Our starting design was a nanobody set against MsrA, the peptide methionine sulfoxide reductase that repairs oxidized methionine. Every structure and outcome here was computed rather than measured.

The target: MTKQQKTEKAYLAAGCFWGIEEAFRKLPGVVETRVGYAGGHAKNPTYEDVCSDQTGHAETVEITFDPVKITFEEILKKFWQIHDPTTPNRQGTDVGSQYRSVIFYLSEEQKQKALKLKEEQEERELFSAPMVTEISSLKPQDFYPAEEYHQQYLAKKGAAVCH

The starting nanobody: QVQLVESGGGSVQAGGSLRLSCAASGVTRPFQIMGWFRQAPGKQREFVAAIYSSGILKYYADSVKGRFTITRDNAKNTMYLQMDSLKPEDTAVYYCNADQIDRSGKPLEYWGQGTQVTVSS

The predicted pose of the binder on its target:
């Protein structure tokens, strides 16, 4: 029986996108990742624009995955494991709205899954403060890819050193 | 301006432990990544471990998983590598590495001078 590959997309913000991309890029069932900006009002922002903290954009990873191999819920479980979701407009030493925790949903189904899993994470009481992860809609055209040198940054860094 | 200085290297018997430190000075913007690389004589420099700005997201080379632990103290601009269960194959010069993004979005990369680790059988 021939497997038919259909993909789904997830858009997640959890601080600096260099490390976040690598975590998902290596995850079985993920077929492609891109880093960029989403959630703000400025079109085609530069990194400098985003750093001004006046665009409303978050550093965001676009994750393309095969839902037969990995579910949206499993992607969100990874998301909670790799960052601190309790710090408004910050991730560690990275301060600014660009580093905020966001789940961008593309459908009502994704929205409901995100809301349910956030509630389940809060019930587990794994964090010392309330989770502040924003759950917001996104149209794919309102995701703005970052410059090519940001794409797969850690993977490229490892490859350059090894050869 | 930015300067990375490693310390904690030395000689130890196989099965022993060492703790490396990397102190950063001249830092005006946070590092998005800090990490350790190593180079044994006659071999290419290889990745050992990396830690991101939150201190939560960490990566390890397969050869060191379960034996090495990377941590960072952002208040002191210092990163650590705890090396346990050391093997002769871990003998190398260990280099501190850190990356930041400047205001224009350009990646900037910094390296320390390296510290020697020698594990004898």
């Amino acid at each position: 029986m021939t497997k038919q590959q259909k993909t789904e997309k997830a858009y997640l913000a959890a601080g600096c996108f260099w490390g976040i991309e690598e975590a998902f890029r290596k995850l079985p069932g993920v077929v492609e990742t891109r880093v960029g900006y989403a959630g703000g009002h400025a079109k085609n922002p530069t990194y400098e624009d985003v750093c001004s903290d006046q665009t409303g954009h978050a550093e965001t990873v676009e994750i393309t995955f095969d839902p037969v191999k990995i579910t949206f819920e499993e992607i969100l479980k990874k998301f909670w494991q790799i960052h601190d979701p309790t710090t408004p407009n910050r991730q560690g030493t990275d301060v600014g709205s660009q580093y905020r925790s966001v789940i961008f949903y593309l459908s009502e189904e994704q929205k409901q899954k995100a809301l349910k899993l956030k509630e389940e994470q809060e019930e587990r009481e794994l964090f010392s403060a309330p989770m502040v992860t924003e759950i917001s809609s996104l149209k794919p055209q309102d995701f703005y890819p970052a410059e090519e040198y940001h794409q797969q940054y850690l993977a490229k860094k490892g490859a350059a050193v090894c050869h | 301006q930015v300067q990375l200085v490693e310390s904690g290297g030395g000689s130890v018997q196989a099965g022993g432990s060492l703790r490396l430190s990397c102190a950063a000075s001249g830092v005006t913007r946070p590092f998005q990544i800090m990490g350790w690389f190593r180079q044994a004589p006659g071999k290419q420099r290889e990745f050992v471990a990396a830690i991101y700005s939150s201190g939560i997201l960490k990566y390890y080379a397969d050869s060191v998983k379960g034996r090495f632990t990377i941590t960072r103290d952002n208040a002191k601009n210092t990163m650590y590598l705890q090396m346990d269960s050391l093997k002769p194959e871990d003998t190398a010069v260990y280099y501190c590495n850190a990356d930041q993004i400047d205001r224009s979005g350009k990646p900037l990369e910094y390296w320390g001078q390296g510290t020697q680790v020698t594990v004898s059988s």

Numbering ran sequentially along each chain, with no antibody scheme. Target W18 sat among all three binder loops, touched by Q32 and I33 of CDR1, Y52 of CDR2, and I101 and P107 of CDR3. Binder Q32 and S53 hydrogen-bonded to target D94, while binder I56, L57 and Y59 lay across the target's G19–A23 and I82–D84 stretches. Binder N97, D99 and E109 gathered around the positive charge of target K157.

## Step 1: S53H and S104L

According to the structural model, S53H with S104L decreased binding relative to the start, our first incumbent. H53 kept the hydrogen bond to target D94, and L104 in CDR3 only grazed the surface. But other binder residues lost their packing on target D84, Q91 and T93, perhaps because the bulkier histidine displaced them.

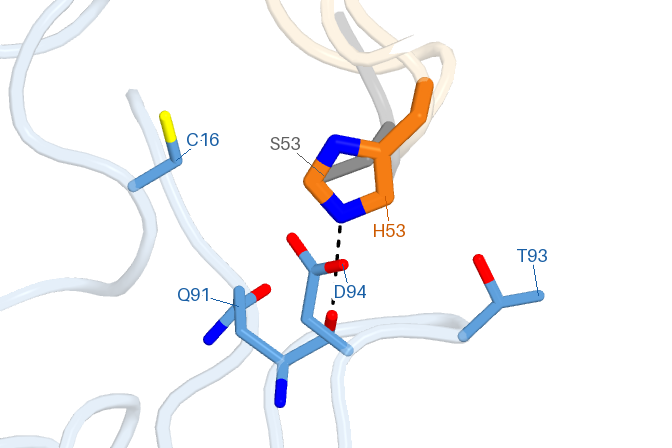
S53H near target C16, Q91, T93 and D94, with the old side chain gray, the new one orange and target residues blue. Each close-up shows one of several predicted models, with close polar atoms joined by dashes; the discussion ignores those that don't recur across predictions.

## Step 2: I56V and D99N

In our computational screen, I56V with D99N was predicted to weaken binding. The shorter valine no longer reached target D84, and the neutral asparagine held target Y153 but gave up the salt bridge to K157. Either loss could have been responsible.

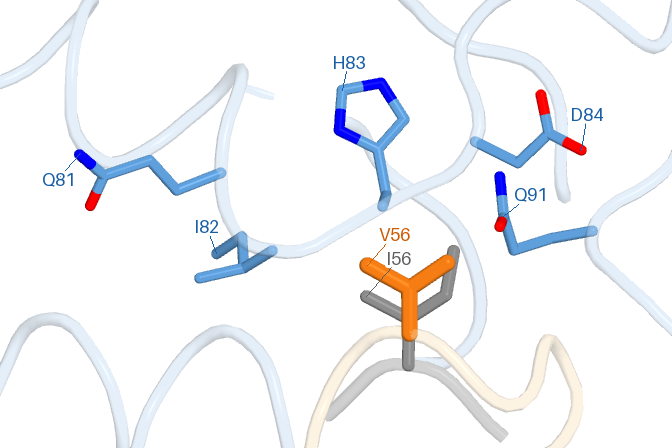
I56V beside target I82, H83 and D84.

## Step 3: S104G

With S104G, predicted binding held steady versus the incumbent, which stayed in place. Serine and glycine both merely brushed target Y149, so there was apparently little to lose.

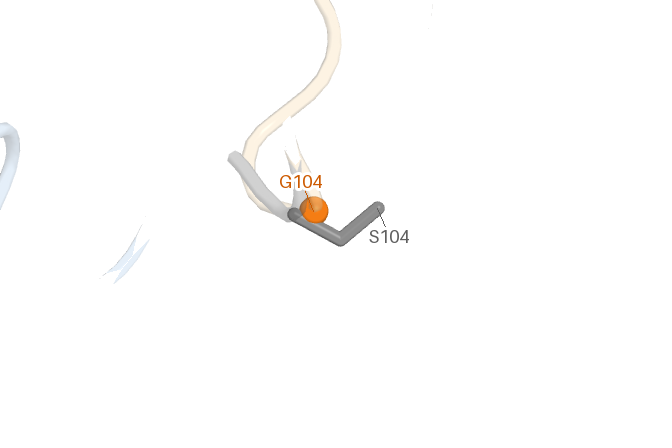
S104G, with no target residue near enough to draw.

## Step 4: P30R and Y59R

The model indicated that P30R with Y59R sharply decreased binding. In CDR1, R30 gained a salt bridge to target D94 and a hydrogen bond to target Y99, but binder Q32 lost its bond to D94, and binder I56 left target I82. The old Y59 had hydrogen-bonded to the target backbone at G19 and A23 and rested against E22, A23 and L154. Arginine surrendered all of that and put a positive charge near target K26, a likely contributor to the drop.

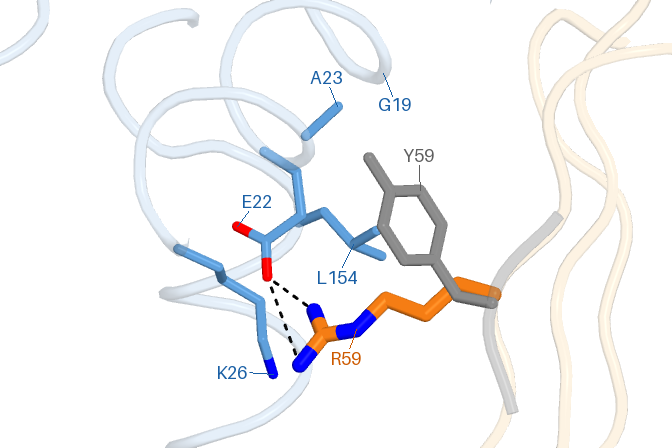
Y59R among target G19, E22, A23, K26 and L154.

## Step 5: Y59K

On its own, Y59K was predicted to weaken binding. Lysine formed a salt bridge with target E22, but lost both backbone hydrogen bonds and approached the like charge of target R25. One ion pair seemed a poor exchange for tyrosine's ring and hydroxyl.

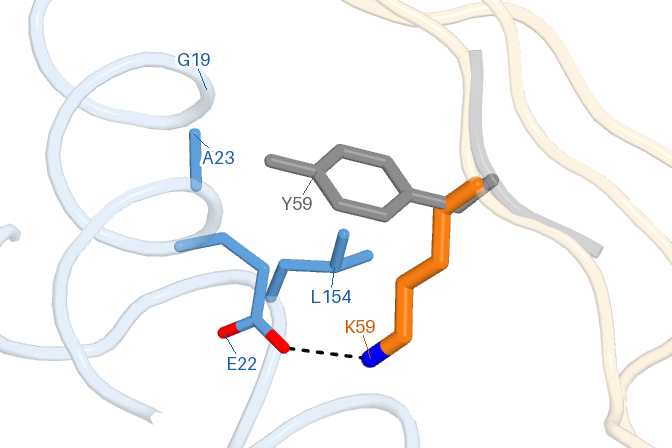
Y59K with target G19, E22, A23 and L154.

## Step 6: Q32H

With Q32H, modelled binding improved over the start, giving us a new incumbent. Histidine preserved the packing on target C16 and W18 and the hydrogen bond to D94, and also reached target Y99. A flat, polar ring plausibly suited a site with both aromatic and acidic neighbours.

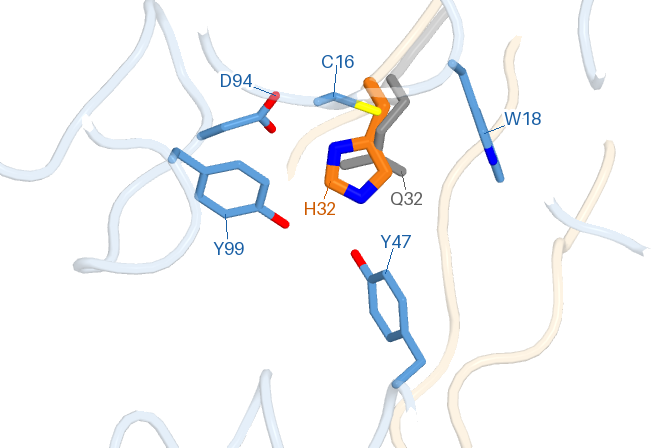
Q32H among target C16, W18, Y47, D94 and Y99.

## Step 7: K106R

According to the model, K106R left binding essentially unaffected, and it was not kept. Either side chain at this CDR3 position only skimmed target Y149. Framework residues F37 and Q44 picked up contacts with target V161 and H163, to no evident benefit.

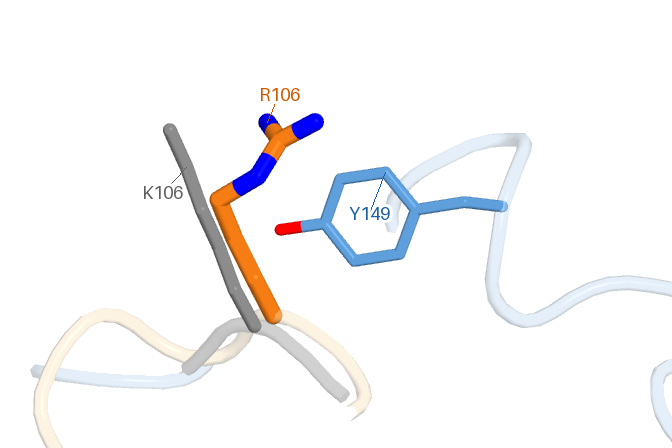
K106R near target Y149.

## Step 8: S54N and Q100R

In our screen, S54N with Q100R was predicted to strengthen binding, and both joined the incumbent. Serine had simply rested on target Q91; asparagine added hydrogen bonds to Q91 and the backbone of I82. Elsewhere, binder Y52 engaged target C16 and binder I33 reached target L154, though binder S53 lost a bond to the Q91 backbone. Position 100 hardly met target W18 before or after, so N54 looked the likelier contributor, but the two were never separated.

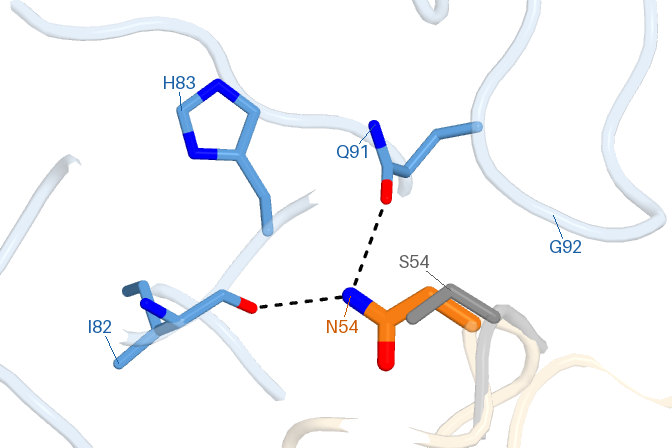
S54N beside target I82, H83, Q91 and G92.

## Step 9: G105Q

With G105Q, computed binding deteriorated versus the incumbent. Glutamine added packing on target Y47 and E48, while its backbone hydrogen-bonded to target Y149 instead of H150. The contacts alone did not explain the decline; this part of CDR3 may have needed glycine's flexibility.

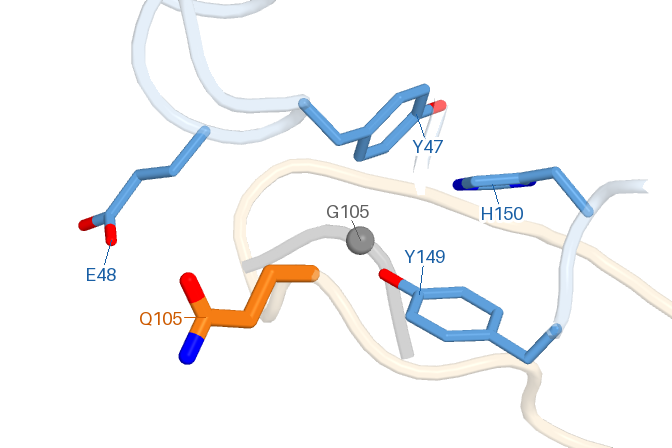
G105Q among target Y47, E48, Y149 and H150.

## Step 10: S53T and D99Y

In the structural model, S53T with D99Y decreased binding. Threonine traded the hydrogen bond to target D94 for bonds to T93. The new tyrosine lay against target W18, Y153 and K157 but lacked aspartate's hydrogen bond and salt bridge, and binder F37 and N97 also let go of K157. The added contacts apparently could not replace those polar links.

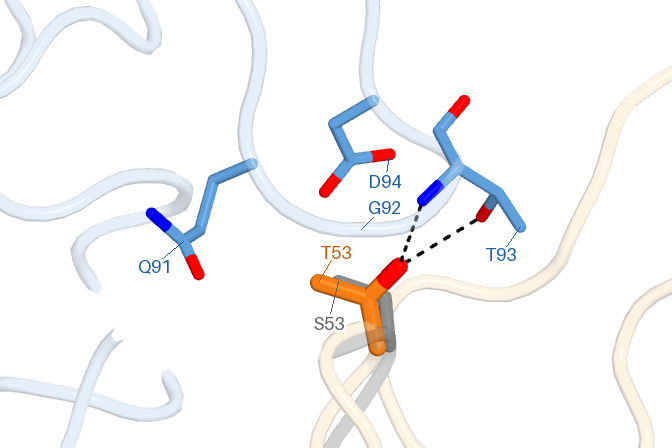
S53T beside target Q91, G92, T93 and D94.

## Step 11: N97D

N97D was predicted to leave binding about unchanged, and the incumbent stood. A hydrogen bond to target K157 became a salt bridge. With binder D99 and E109 already paired to that lysine, a third acid may have had little to add.

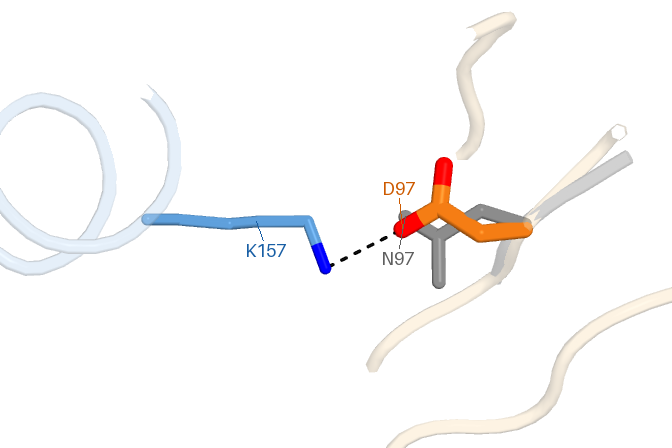
N97D beside target K157.

## Step 12: Y59N

With Y59N, predicted binding fell below the incumbent's. Asparagine retained only the packing on target L154, and binder Y52 lost its hold on target C16 and I20. No charge was introduced this time, which suggested that losing tyrosine's reach and ring was costly in itself.

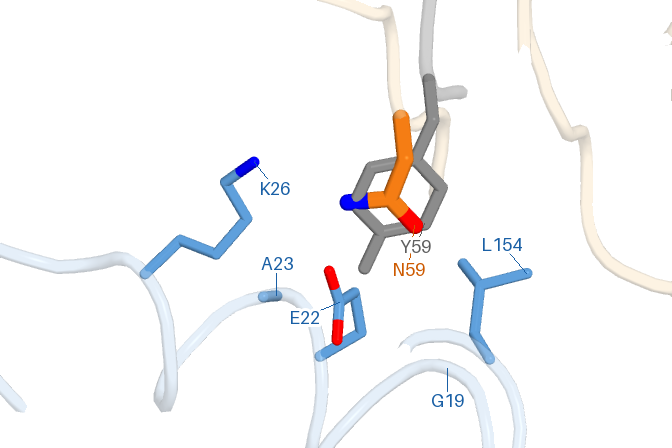
Y59N among target G19, E22, A23, K26 and L154.

## Step 13: Y52F

According to the model, Y52F increased binding, and it was carried forward. Removing the hydroxyl cost a hydrogen bond to the backbone of target C16, and the ring now lay on W18 and G19 instead of C16, G19 and I20. Binder S53 gained bonds to the target backbone at Q91 and T93, while binder I33 and L57 each shed some packing. The less polar ring may have let CDR2 settle more comfortably.

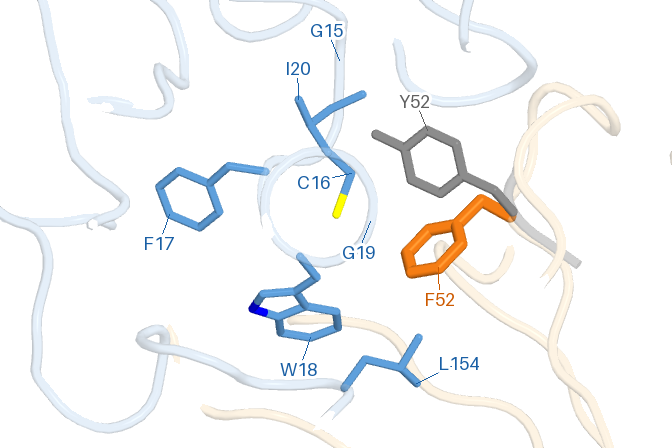
Y52F against target C16, W18, G19, I20 and L154.

## Step 14: D99S

In our screen, D99S was predicted to leave binding much the same, so aspartate stayed. Serine lost the salt bridge but hydrogen-bonded to both target Y153 and K157. The asparagine and tyrosine tried earlier had made no polar link to K157, so that link perhaps mattered more than the charge.

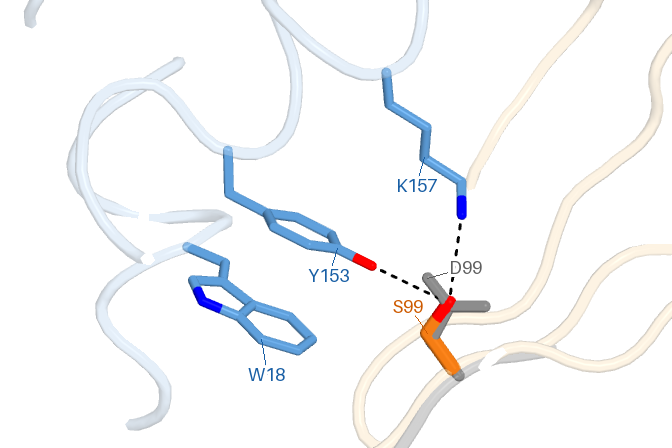
D99S with target W18, Y153 and K157.

## Step 15: H32Q and G55N

With H32Q and G55N together, modelled binding held steady, and neither was adopted. The restored glutamine still touched target C16 and W18 and bonded to D94, while binder S53 switched a hydrogen bond from D94 to T93. Position 55 in CDR2 made no lasting contact in either form. The contacts did not explain why undoing an earlier gain cost so little here.

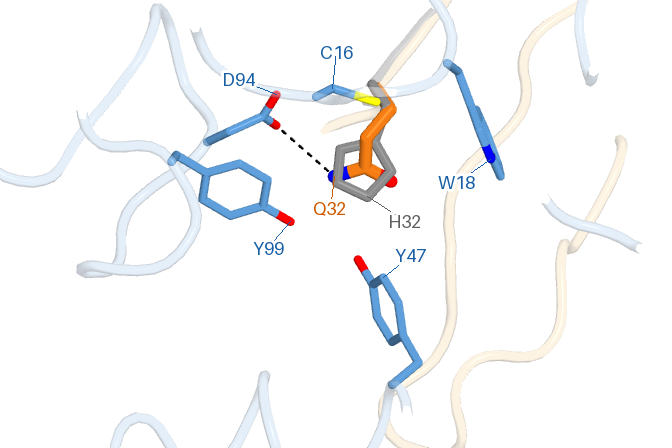
H32Q among target C16, W18, Y47, D94 and Y99.

## Step 16: R103L

The model indicated that R103L left binding largely unaffected, and the incumbent remained. This CDR3 arginine had only grazed target E48, and leucine made similarly faint contact with Y47, E48 and C51, probably too little to bury a hydrophobic side chain.

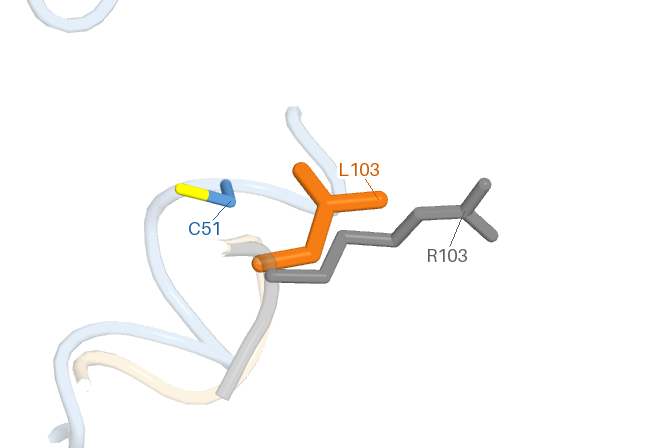
R103L near target C51.

## Step 17: R103N

R103N was predicted to leave binding about unchanged and was also set aside. Asparagine just brushed target E48 and C51. Charged, hydrophobic and neutral polar residues had now fared alike here, as one might expect at an interface's rim.

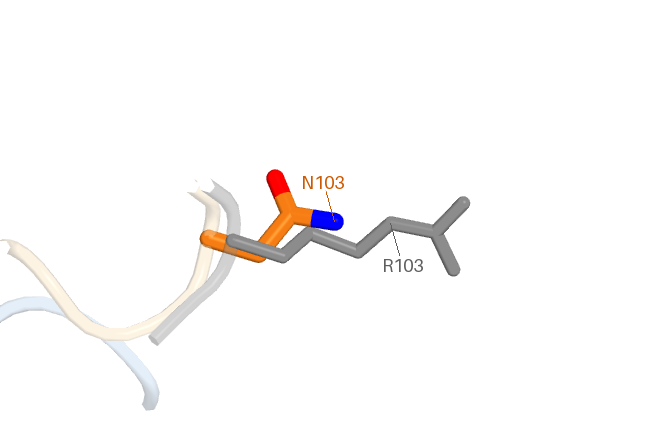
R103N, with no target residue close enough to show.

## Step 18: Y59N with F52 in place

With Y59N, now on the incumbent carrying F52, predicted binding deteriorated again. The hydrogen bonds to the target backbone at G19 and A23 vanished, leaving only glancing contact with E22 and L154. Binder I33 regained packing on L154, which evidently did not compensate.

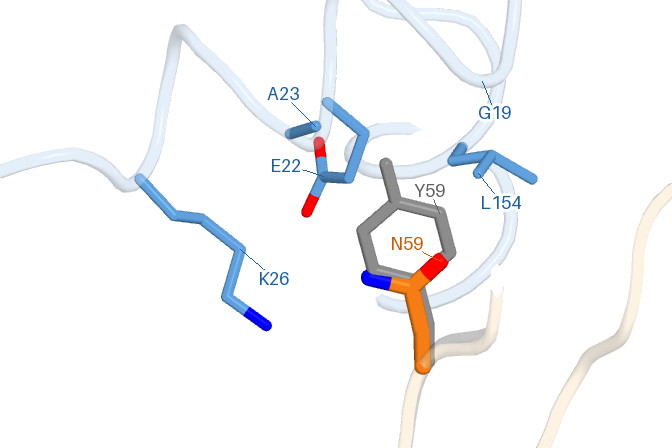
Y59N with target G19, E22, A23, K26 and L154 around it.

## The final design and what the target favored

The best design carried Q32H, Y52F, S54N and Q100R. It was predicted to bind far better than the start, with a confidently modelled interface.

Its sequence: QVQLVESGGGSVQAGGSLRLSCAASGVTRPFHIMGWFRQAPGKQREFVAAIFSNGILKYYADSVKGRFTITRDNAKNTMYLQMDSLKPEDTAVYYCNADRIDRSGKPLEYWGQGTQVTVSS

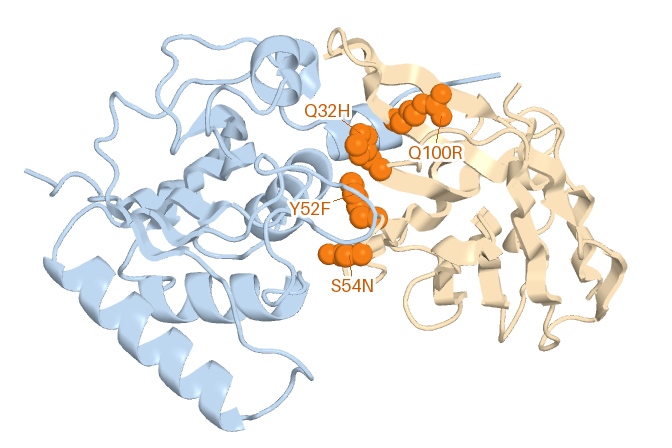
The whole final complex, with the target pale blue, the binder pale orange and side chains that differ from the start as orange spheres.

The predictions favored a largely hydrophobic collar around target W18, made by binder I33, F52, I101 and P107, with phenylalanine preferred to tyrosine at 52. Beside it, they favored compact hydrogen-bonding residues facing target Q91 to D94: serine at 53, probably asparagine at 54, and histidine at 32, although glutamine served as well alongside G55N. Binder I56 and L57 covered target I82, and target K157 suited polar or acidic partners at binder 97, 99 and 109.

The clearest preference was for tyrosine at binder 59, spanning the target helix from G19 to A23, while positions 103, 104 and 106 tolerated the single substitutions tried. The predictions argued against replacing Y59 or putting glutamine at 105 and, less certainly because the substitutions came in pairs, against enlarging S53, shortening I56 or breaking the polar link from binder 99 to target K157.